Scientist: A helical leucine, with acidic neighbours on either side, marks this site on a tail assembly chaperone from Atopobiaceae. The binder is an antibody Fv.

The target reads: MARNEKSDFDKLVEEVGTHDHIVIDDGDGNEYTIRYPRAVVRKMESNGTTIDSVQEELAEGTLHGAEQFVKDFVLPGLKSDQPKMTFDEALELWEAIGDKETLISYMSVLFTQGVRAITGNPITESRMKFRLV

The starting design reads: VH: DVQLQESGPSLVKPSQTLSLTCSVTGDSLTGPSSSWIRKFPGNRLEYMGYVLFIVFKRYNPSLKSRISITRDTSKNQYYLDLNSVTTEDTATYYCANLRGEYWGQGTLVTVSA VL: DIVLTQSPATLSVTPGNSVSLSCRASQSVDSNLHWYQQKSHESPRLLIKYASTLLSGIPSRFSGSGSGTDFTLSINSVETEDFGMYFCQQNLKGRITFGGGTKLEIK

Structure prediction before any mutation:
């Protein structure tokens, strides 16, 4: 019997819900925020960064691909709230953080929120109606 | 060291969905990824697709409407679902990490009425 | 998709002789070309990554060369355990494909 089971992505979208940022606590009293507001996403896209390009960087399996991922995807998210963050600082933070699988997944949902809000239906039922005339 | 093992049915009827599980044990230095590859009678290999970090997926275009590869982090498992199978889908199915360094032993799946 | 054409389809060799297996890509894959061996009733085994880098534990009689579109796997002094299938595989931008394979068999 087939199971009615949501995809991993759909589960992640539900977990993220309407949240728009991630807080990283370094255990030493410092907090770092990762955020992908539409202005940041537009700048990232103008530089060639998309979910597909991030996937290609990660799938390369080389130092070059890994560092490009941090430069193209991680750093812009950090610079949203930490505008002085350098690539070297972002790389050092990224190397130290655990559970990168969950973190990358949440970041991917956040990065795509703007597109999904425009092209998809809202999470809550809309009060707006339309008709052909 | 990393070990992968495929599991699932060895016989599937045409038009049904082929569902396989890849179970991963041990530590991986390459990060969480799984690929699915199949070997047809006649020794031809076909790369079916991969999942990387749960959300990054890529499928062979010839399979794109029929294939799904998913990740369950709590069980450290990857799943292959191939819909609407025909006898041409009879093959030995392997899971492997994305870089091809670790492979399961493979499982033969026969599609027959 | 990038098509990898392997030749010859079958190669018969007497143990002790040396052979070369060809893999040609339909477009440049730079050095993102990898070689696998598959013996009867075994899983594929990665031999060479990135055209020429031999994996740990692979005998030094195996070597790889090439870049762009033309690649060669060489086996110096073939041993009886080397018989089986050999596949090339490219991974340009994660768009992975395999070649059709070369069967290496005893003459």
């Amino acid at each position: 019997m087939a199971r009615n089971e949501k995809s991993d992505f759909d589960k992640l979208v539900e977990e993220v819900g309407t949240h728009d940022h991630i807080v990283i606590d370094d255990g030493d009293g410092n907090e770092y925020t990762i955020r992908y507001p539409r202005a940041v996403v537009r700048k990232m896209e103008s530089n060639g960064t998309t979910i597909d390009s991030v996937q290609e960087e990660l799938a390369e399996g080389t130092l070059h691909g890994a560092e490009q991922f941090v430069k193209d995807f991680v750093l812009p998210g950090l610079k949203s709230d930490q505008p002085k963050m350098t690539f070297d600082e972002a790389l050092e933070l990224w190397e130290a953080i655990g559970d990168k699988e969950t973190l990358i997944s949440y970041m991917s949902v956040l990065f795509t929120q703007g597109v999904r809000a425009i092209t998809g239906n809202p999470i809550t039922e809309s009060r707006m109606k339309f008709r052909l005339v | 060291d990393v070990q992968l093992q495929e599991s699932g049915p060895s016989l599937v009827k045409p038009s049904q969905t082929l569902s396989l599980t890849c179970s991963v044990t041990g530590d991986s230095l390459t990060g969480p990824s799984s690929s699915w590859i199949r070997k047809f009678p006649g020794n031809r290999l076909e790369y079916m697709g991969y999942v990387l970090f749960i959300v990054f997926k890529r499928y062979n275009p010839s399979l794109k409407s029929r294939i799904s590869i998913t990740r369950d982090t709590s069980k450290n498992q990857y799943y292959l679902d191939l819909n609407s199978v025909t006898t041409e889908d009879t093959a030995t199915y392997y899971c492997a990490n994305l870089r091809g360094e670790y492979w399961g032993q493979g499982t033969l799946v026969t599609v027959s009425a | 998709d990038i098509v990898l054409t392997q030749s010859p389809a079958t190669l018969s060799v007497t143990p002790g002789n040396s052979v070369s297996l060809s893999c040609r890509a339909s477009q440049s894959v730079d050095s993102n070309l990898h070689w696998y061996q598959q013996k009867s009733h075994e899983s594929p085994r990665l031999l060479i990554k990135y055209a020429s880098t031999l994996l740990s534990g692979i005998p030094s009689r195996f070597s790889g060369s090439g870049s762009g579109t033309d690649f060669t796997l060489s086996i110096n002094s073939v041993e009886t355990e080397d018989f089986g299938m050999y596949f090339c595989q490219q991974n340009l931008k994660g768009r992975i494909t395999f070649g059709g394979g070369t069967k290496l068999e005893i003459k």

Colleague: All structures and effects here come from computation, not from experiment. Numbering is sequential along each chain; HC and LC mark the antibody's heavy and light chains, and residues with no chain label are the target's. That leucine is L58, and the second HC binding loop lies against it. Each variant is compared with the template, the best design so far.

Scientist: What does HC R58Y + LC L55E do?

Colleague: It is predicted to be neutral, so the template stays. The arginine's salt bridges to D52 and E56 give way to a tyrosine that only grazes Q55, which suggests those bridges are dispensable. LC position 55 makes no lasting contact either way.

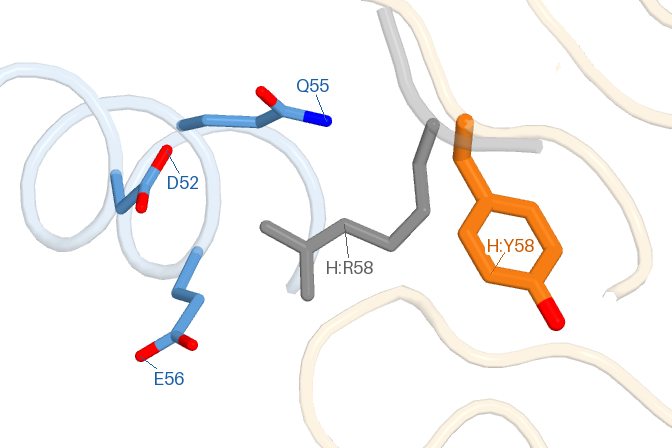
HC R58Y near D52, Q55 and E56, with the old side chain gray, the new one orange and target residues blue. The close-ups each come from a single predicted structure, whose polar contacts are dashed; some don't hold up in repeat predictions, and the text doesn't count them.

Scientist: And HC R58P + LC R95G?

Colleague: That ranks far lower. Both arginines form salt bridges with D52 and E56 in the template, and the variant cannot be placed reliably. Removing both charges may leave those acids without partners, or proline and glycine may disturb the loops.

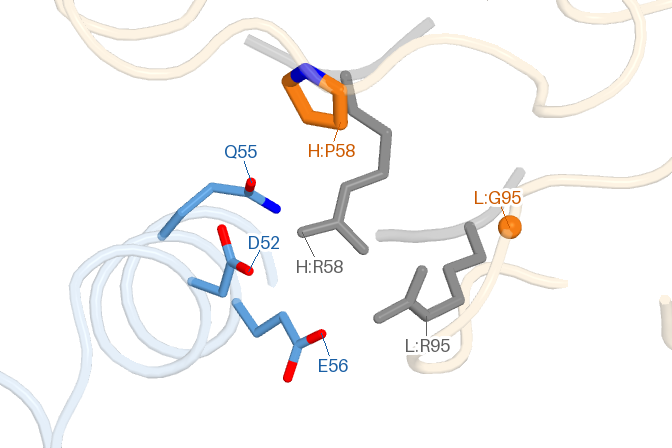
HC R58P + LC R95G beside D52, Q55 and E56.

Scientist: How about HC F56L + HC K57R?

Colleague: Predicted affinity decreases sharply. HC F56 rests against I51, V54, Q55, L58 and I104, while HC K57 hydrogen-bonds to Q55 through its backbone. No trustworthy pose emerges. Leucine may underfill that largely hydrophobic patch, though its effect is not isolated.

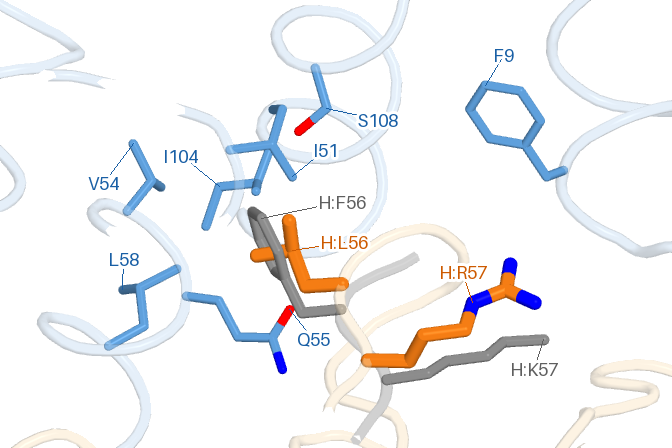
HC F56L + HC K57R with I51, V54, Q55, L58 and I104.

Scientist: What happens with HC F53Q + LC K93Y?

Colleague: It comes out far behind in the prediction. HC F53 normally contacts L58, E101 and I104, its backbone bonding to S105, and LC K93 lies against E56. The variant's placement is uncertain, but polar glutamine is plausibly a poor replacement for the ring.

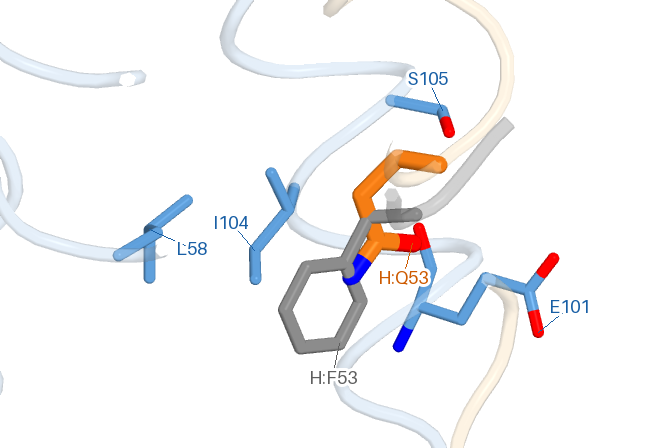
HC F53Q among L58, E101, I104 and S105.

Scientist: And HC V55A + HC F56K?

Colleague: This is expected to be a much weaker binder, with no dependable pose. Alanine offers less surface where HC V55 meets F9, and lysine brings a charge to the hydrophobic patch under HC F56. Either could be responsible.

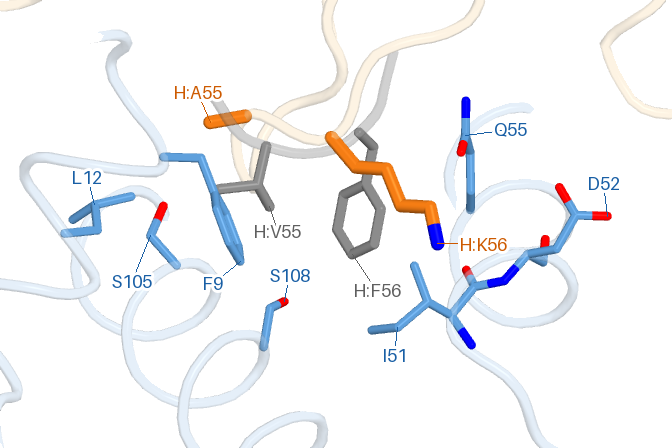
HC V55A + HC F56K laid onto the template's pose, near F9, I51 and Q55.

Scientist: What about HC L52Y?

Colleague: It ranks about level and is not kept. Leucine touches L58 and A59, tyrosine just L58. New hydrogen bonds link HC R99 to the L58 and A59 backbone, and the LC K93 backbone to E60. However, HC F53 leaves L58 and HC I54 leaves E101, so gains and losses may cancel.

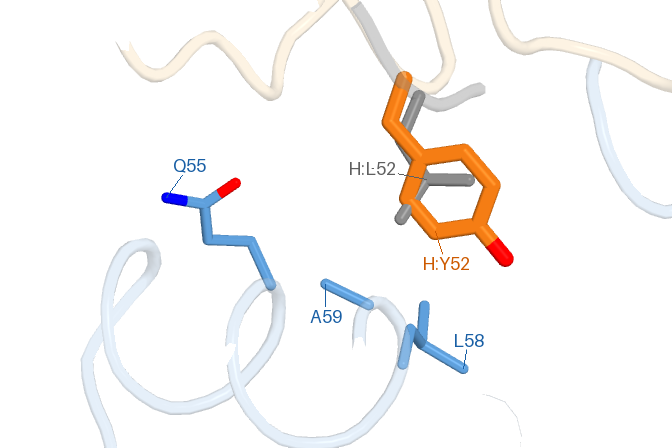
HC L52Y beside Q55, L58 and A59.

Scientist: How does HC K57I + HC R99F fare?

Colleague: It ranks higher and becomes the template. Where HC R99 merely brushes G61, phenylalanine lies along A59, E60 and G61, whose small alanine and glycine plausibly let a flat ring approach. HC I57 keeps the backbone bond to Q55, and the LC K93 backbone gains one to E60. Either substitution may contribute.

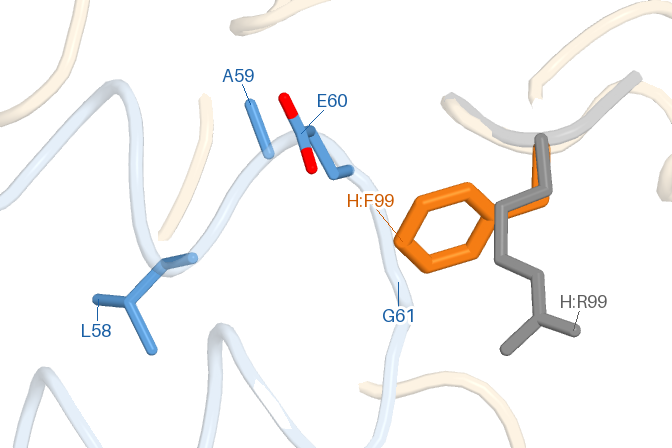
HC R99F with L58, A59, E60 and G61.

Scientist: And HC L52Y + LC N91L?

Colleague: Predicted affinity decreases. Tyrosine adds contacts with Q55 and A59 and bonds to the L58 and A59 backbone, but LC N91's hydrogen bond to the A59 backbone disappears. The pose shifts, separating HC F56 from V54 and I104 and breaking the HC I57 bond to Q55. Since the tyrosine alone is neutral on the earlier template, suspicion falls on LC N91L.

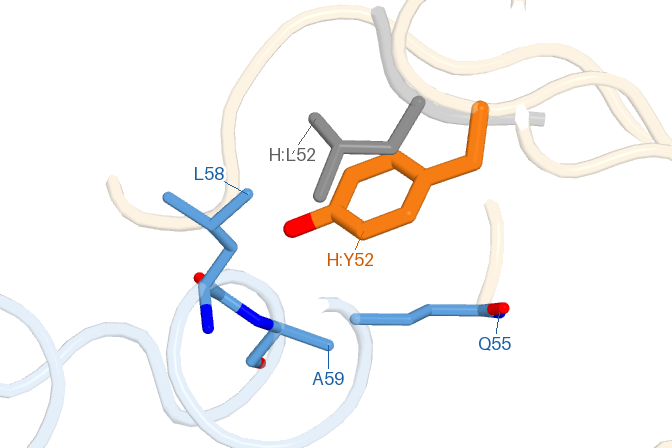
HC L52Y near Q55, L58 and A59.

Scientist: What of HC L52I + HC I57T?

Colleague: That ranks lower. Isoleucine reaches A59 as well as L58, but HC T57 lacks the backbone bond to Q55. HC I54 also loses E101, and LC K93 its bond to E60, perhaps reflecting small loop adjustments.

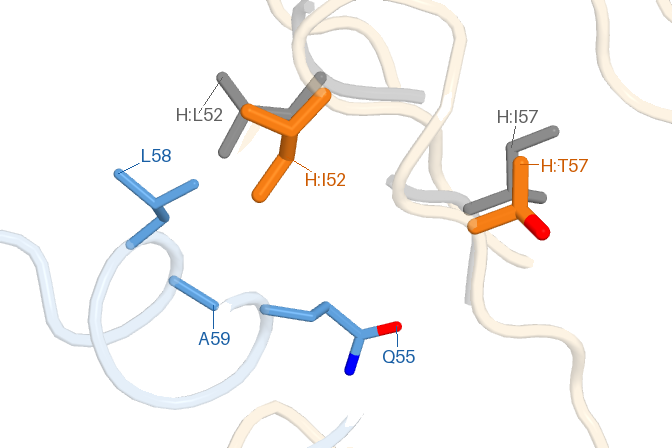
HC L52I + HC I57T beside Q55, L58 and A59.

Scientist: What does LC G94Y do?

Colleague: It is predicted to be strongly deleterious. The glycine sits just within reach of A59 and E60, and with tyrosine no convincing complex forms. There may be no room for a ring, or the loop may need glycine's flexibility.

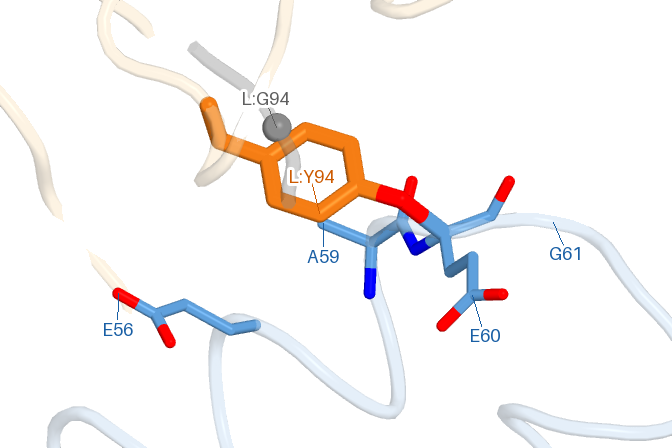
LC G94Y with E56, A59, E60 and G61.

Scientist: And HC V55M?

Colleague: It comes out behind in the prediction. In this template valine touches F9, S105 and S108; methionine trades S105 for I51. HC I54 swaps E101 for F9, and although LC N32 gains a bond to the E60 backbone, HC F99 and LC Y50 lose their E60 interactions. The longer side chain may unsettle the wider interface.

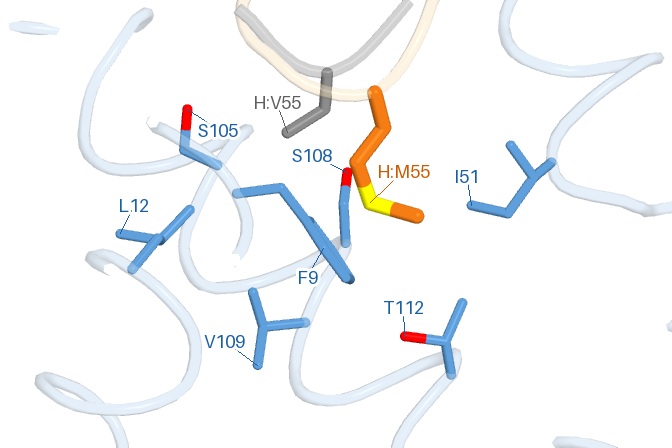
HC V55M among F9, I51, S105 and S108.

Scientist: How about HC R58Y + LC L92Y?

Colleague: Predicted affinity increases, and both substitutions enter the template. The contacts don't explain it: the HC R58 salt bridge to D52 and the LC K93 bond to E60 vanish, HC Y58 only skims Q55, and LC Y92 lacks even leucine's faint touch on E60.

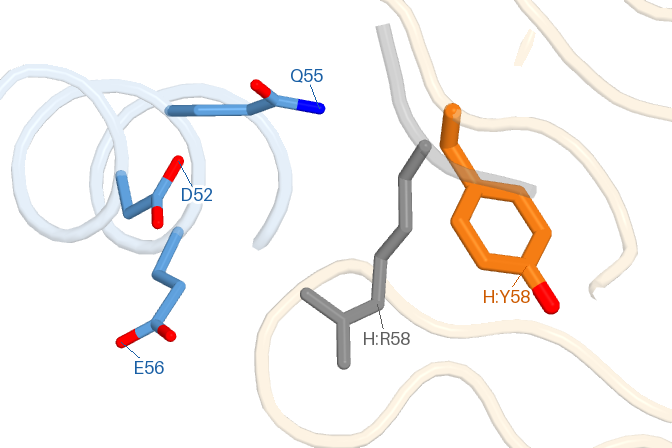
HC R58Y beside D52, Q55 and E56.

Scientist: What happens with HC P32S?

Colleague: It is expected to be a weaker binder. Proline sits against E101, whereas serine makes no persistent contact. Proline's rigid ring may supply both packing and loop shape.

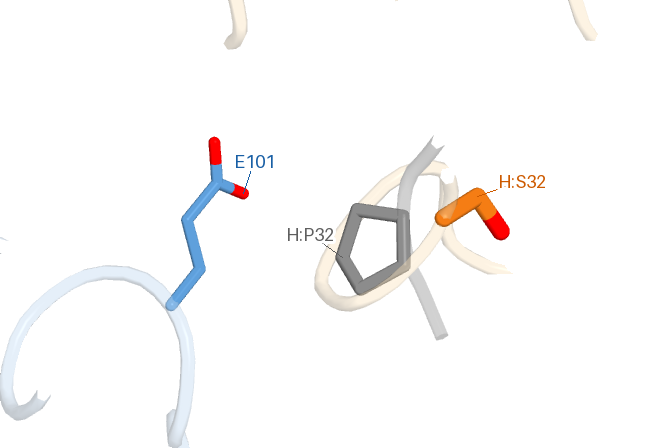
HC P32S next to E101.

Scientist: And HC V55R + HC Y58D?

Colleague: This ranks far lower, and its position on the target is unresolved. Arginine replaces a compact valine against F9 and S105, while aspartate replaces the tyrosine near Q55, close to acidic D52 and E56. Crowding and charge repulsion are both plausible.

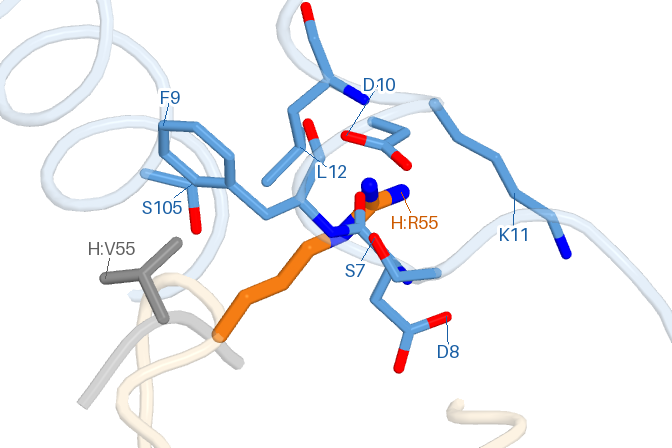
HC V55R laid onto the template's pose, near D8, F9, L12 and S105.

Scientist: What about HC L52I + HC F53I?

Colleague: Predicted affinity decreases greatly. HC I52 adds A59, and HC I53 retains E101 and I104, but phenylalanine's L58 contact and backbone bond to S105 are gone. HC I54 loses E101 too. The ring may be needed to span this surface, though HC L52I could share the blame.

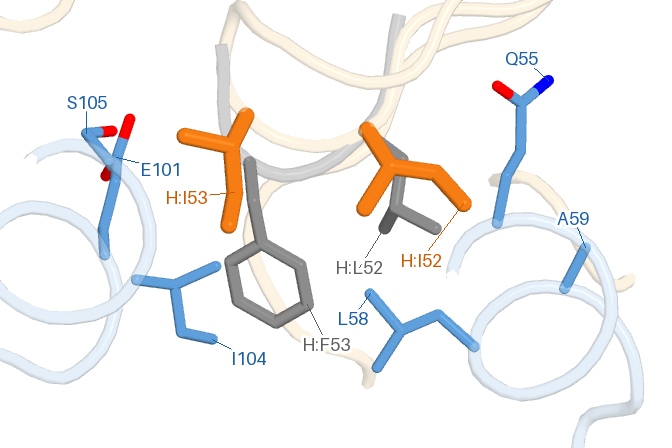
HC L52I + HC F53I with L58, A59, E101, I104 and S105.

Scientist: How does HC I57V + HC L98Y fare?

Colleague: It falls far behind in the prediction, for no reason evident in the contacts. Valine preserves the backbone bond to Q55, and tyrosine keeps leucine's contact with A59 while adding a hydrogen bond to its backbone.

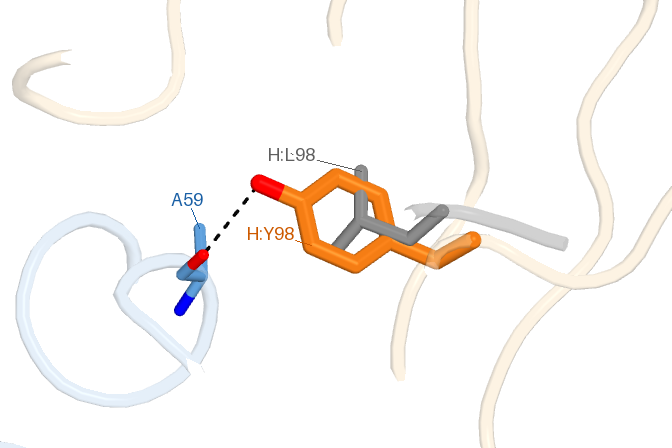
HC L98Y next to A59.

Scientist: And LC N32L?

Colleague: It is predicted to be beneficial and joins the template. Asparagine has no stable contact, whereas leucine settles against E60, and LC N91 gains a hydrogen bond to the E60 backbone. Glutamate has a nonpolar stem beneath its charge, which may suit leucine.

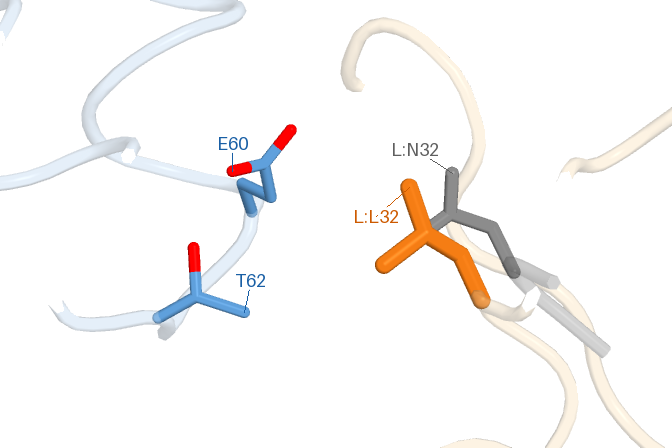
LC N32L beside E60 and T62.

Scientist: Which design is best overall?

Colleague: The one carrying HC K57I + HC R58Y + HC R99F + LC N32L + LC L92Y, which ranks far higher than the start and has a confidently predicted interface.

Its sequence is: VH: DVQLQESGPSLVKPSQTLSLTCSVTGDSLTGPSSSWIRKFPGNRLEYMGYVLFIVFIYYNPSLKSRISITRDTSKNQYYLDLNSVTTEDTATYYCANLFGEYWGQGTLVTVSA VL: DIVLTQSPATLSVTPGNSVSLSCRASQSVDSLLHWYQQKSHESPRLLIKYASTLLSGIPSRFSGSGSGTDFTLSINSVETEDFGMYFCQQNYKGRITFGGGTKLEIK

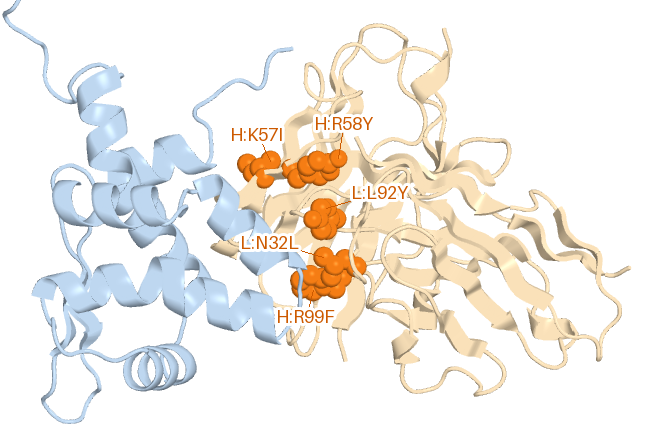
The final complex, with the target pale blue, the binder pale orange and side chains that differ from the start as orange spheres.

Scientist: So what does this target want from a binder?

Colleague: The predictions favor an aromatic core, HC F53 and HC F56, over L58 and I104, flanked by compact HC V55 at F9 and HC P32 at E101. Along A59 to G61 they favor nonpolar HC L98, HC F99 and LC L32, with LC Y50 and LC N91 bonding to the target's backbone. Hydrogen bonds from HC Y50 and the HC I57 backbone hold Q55, and HC R71 pairs with E101, while salt bridges from HC position 58 appear optional.

They disfavor methionine at HC position 55, serine at HC position 32 and tyrosine in place of LC G94. Smaller or polar replacements for the core phenylalanines also look best avoided, although that evidence comes only from paired substitutions.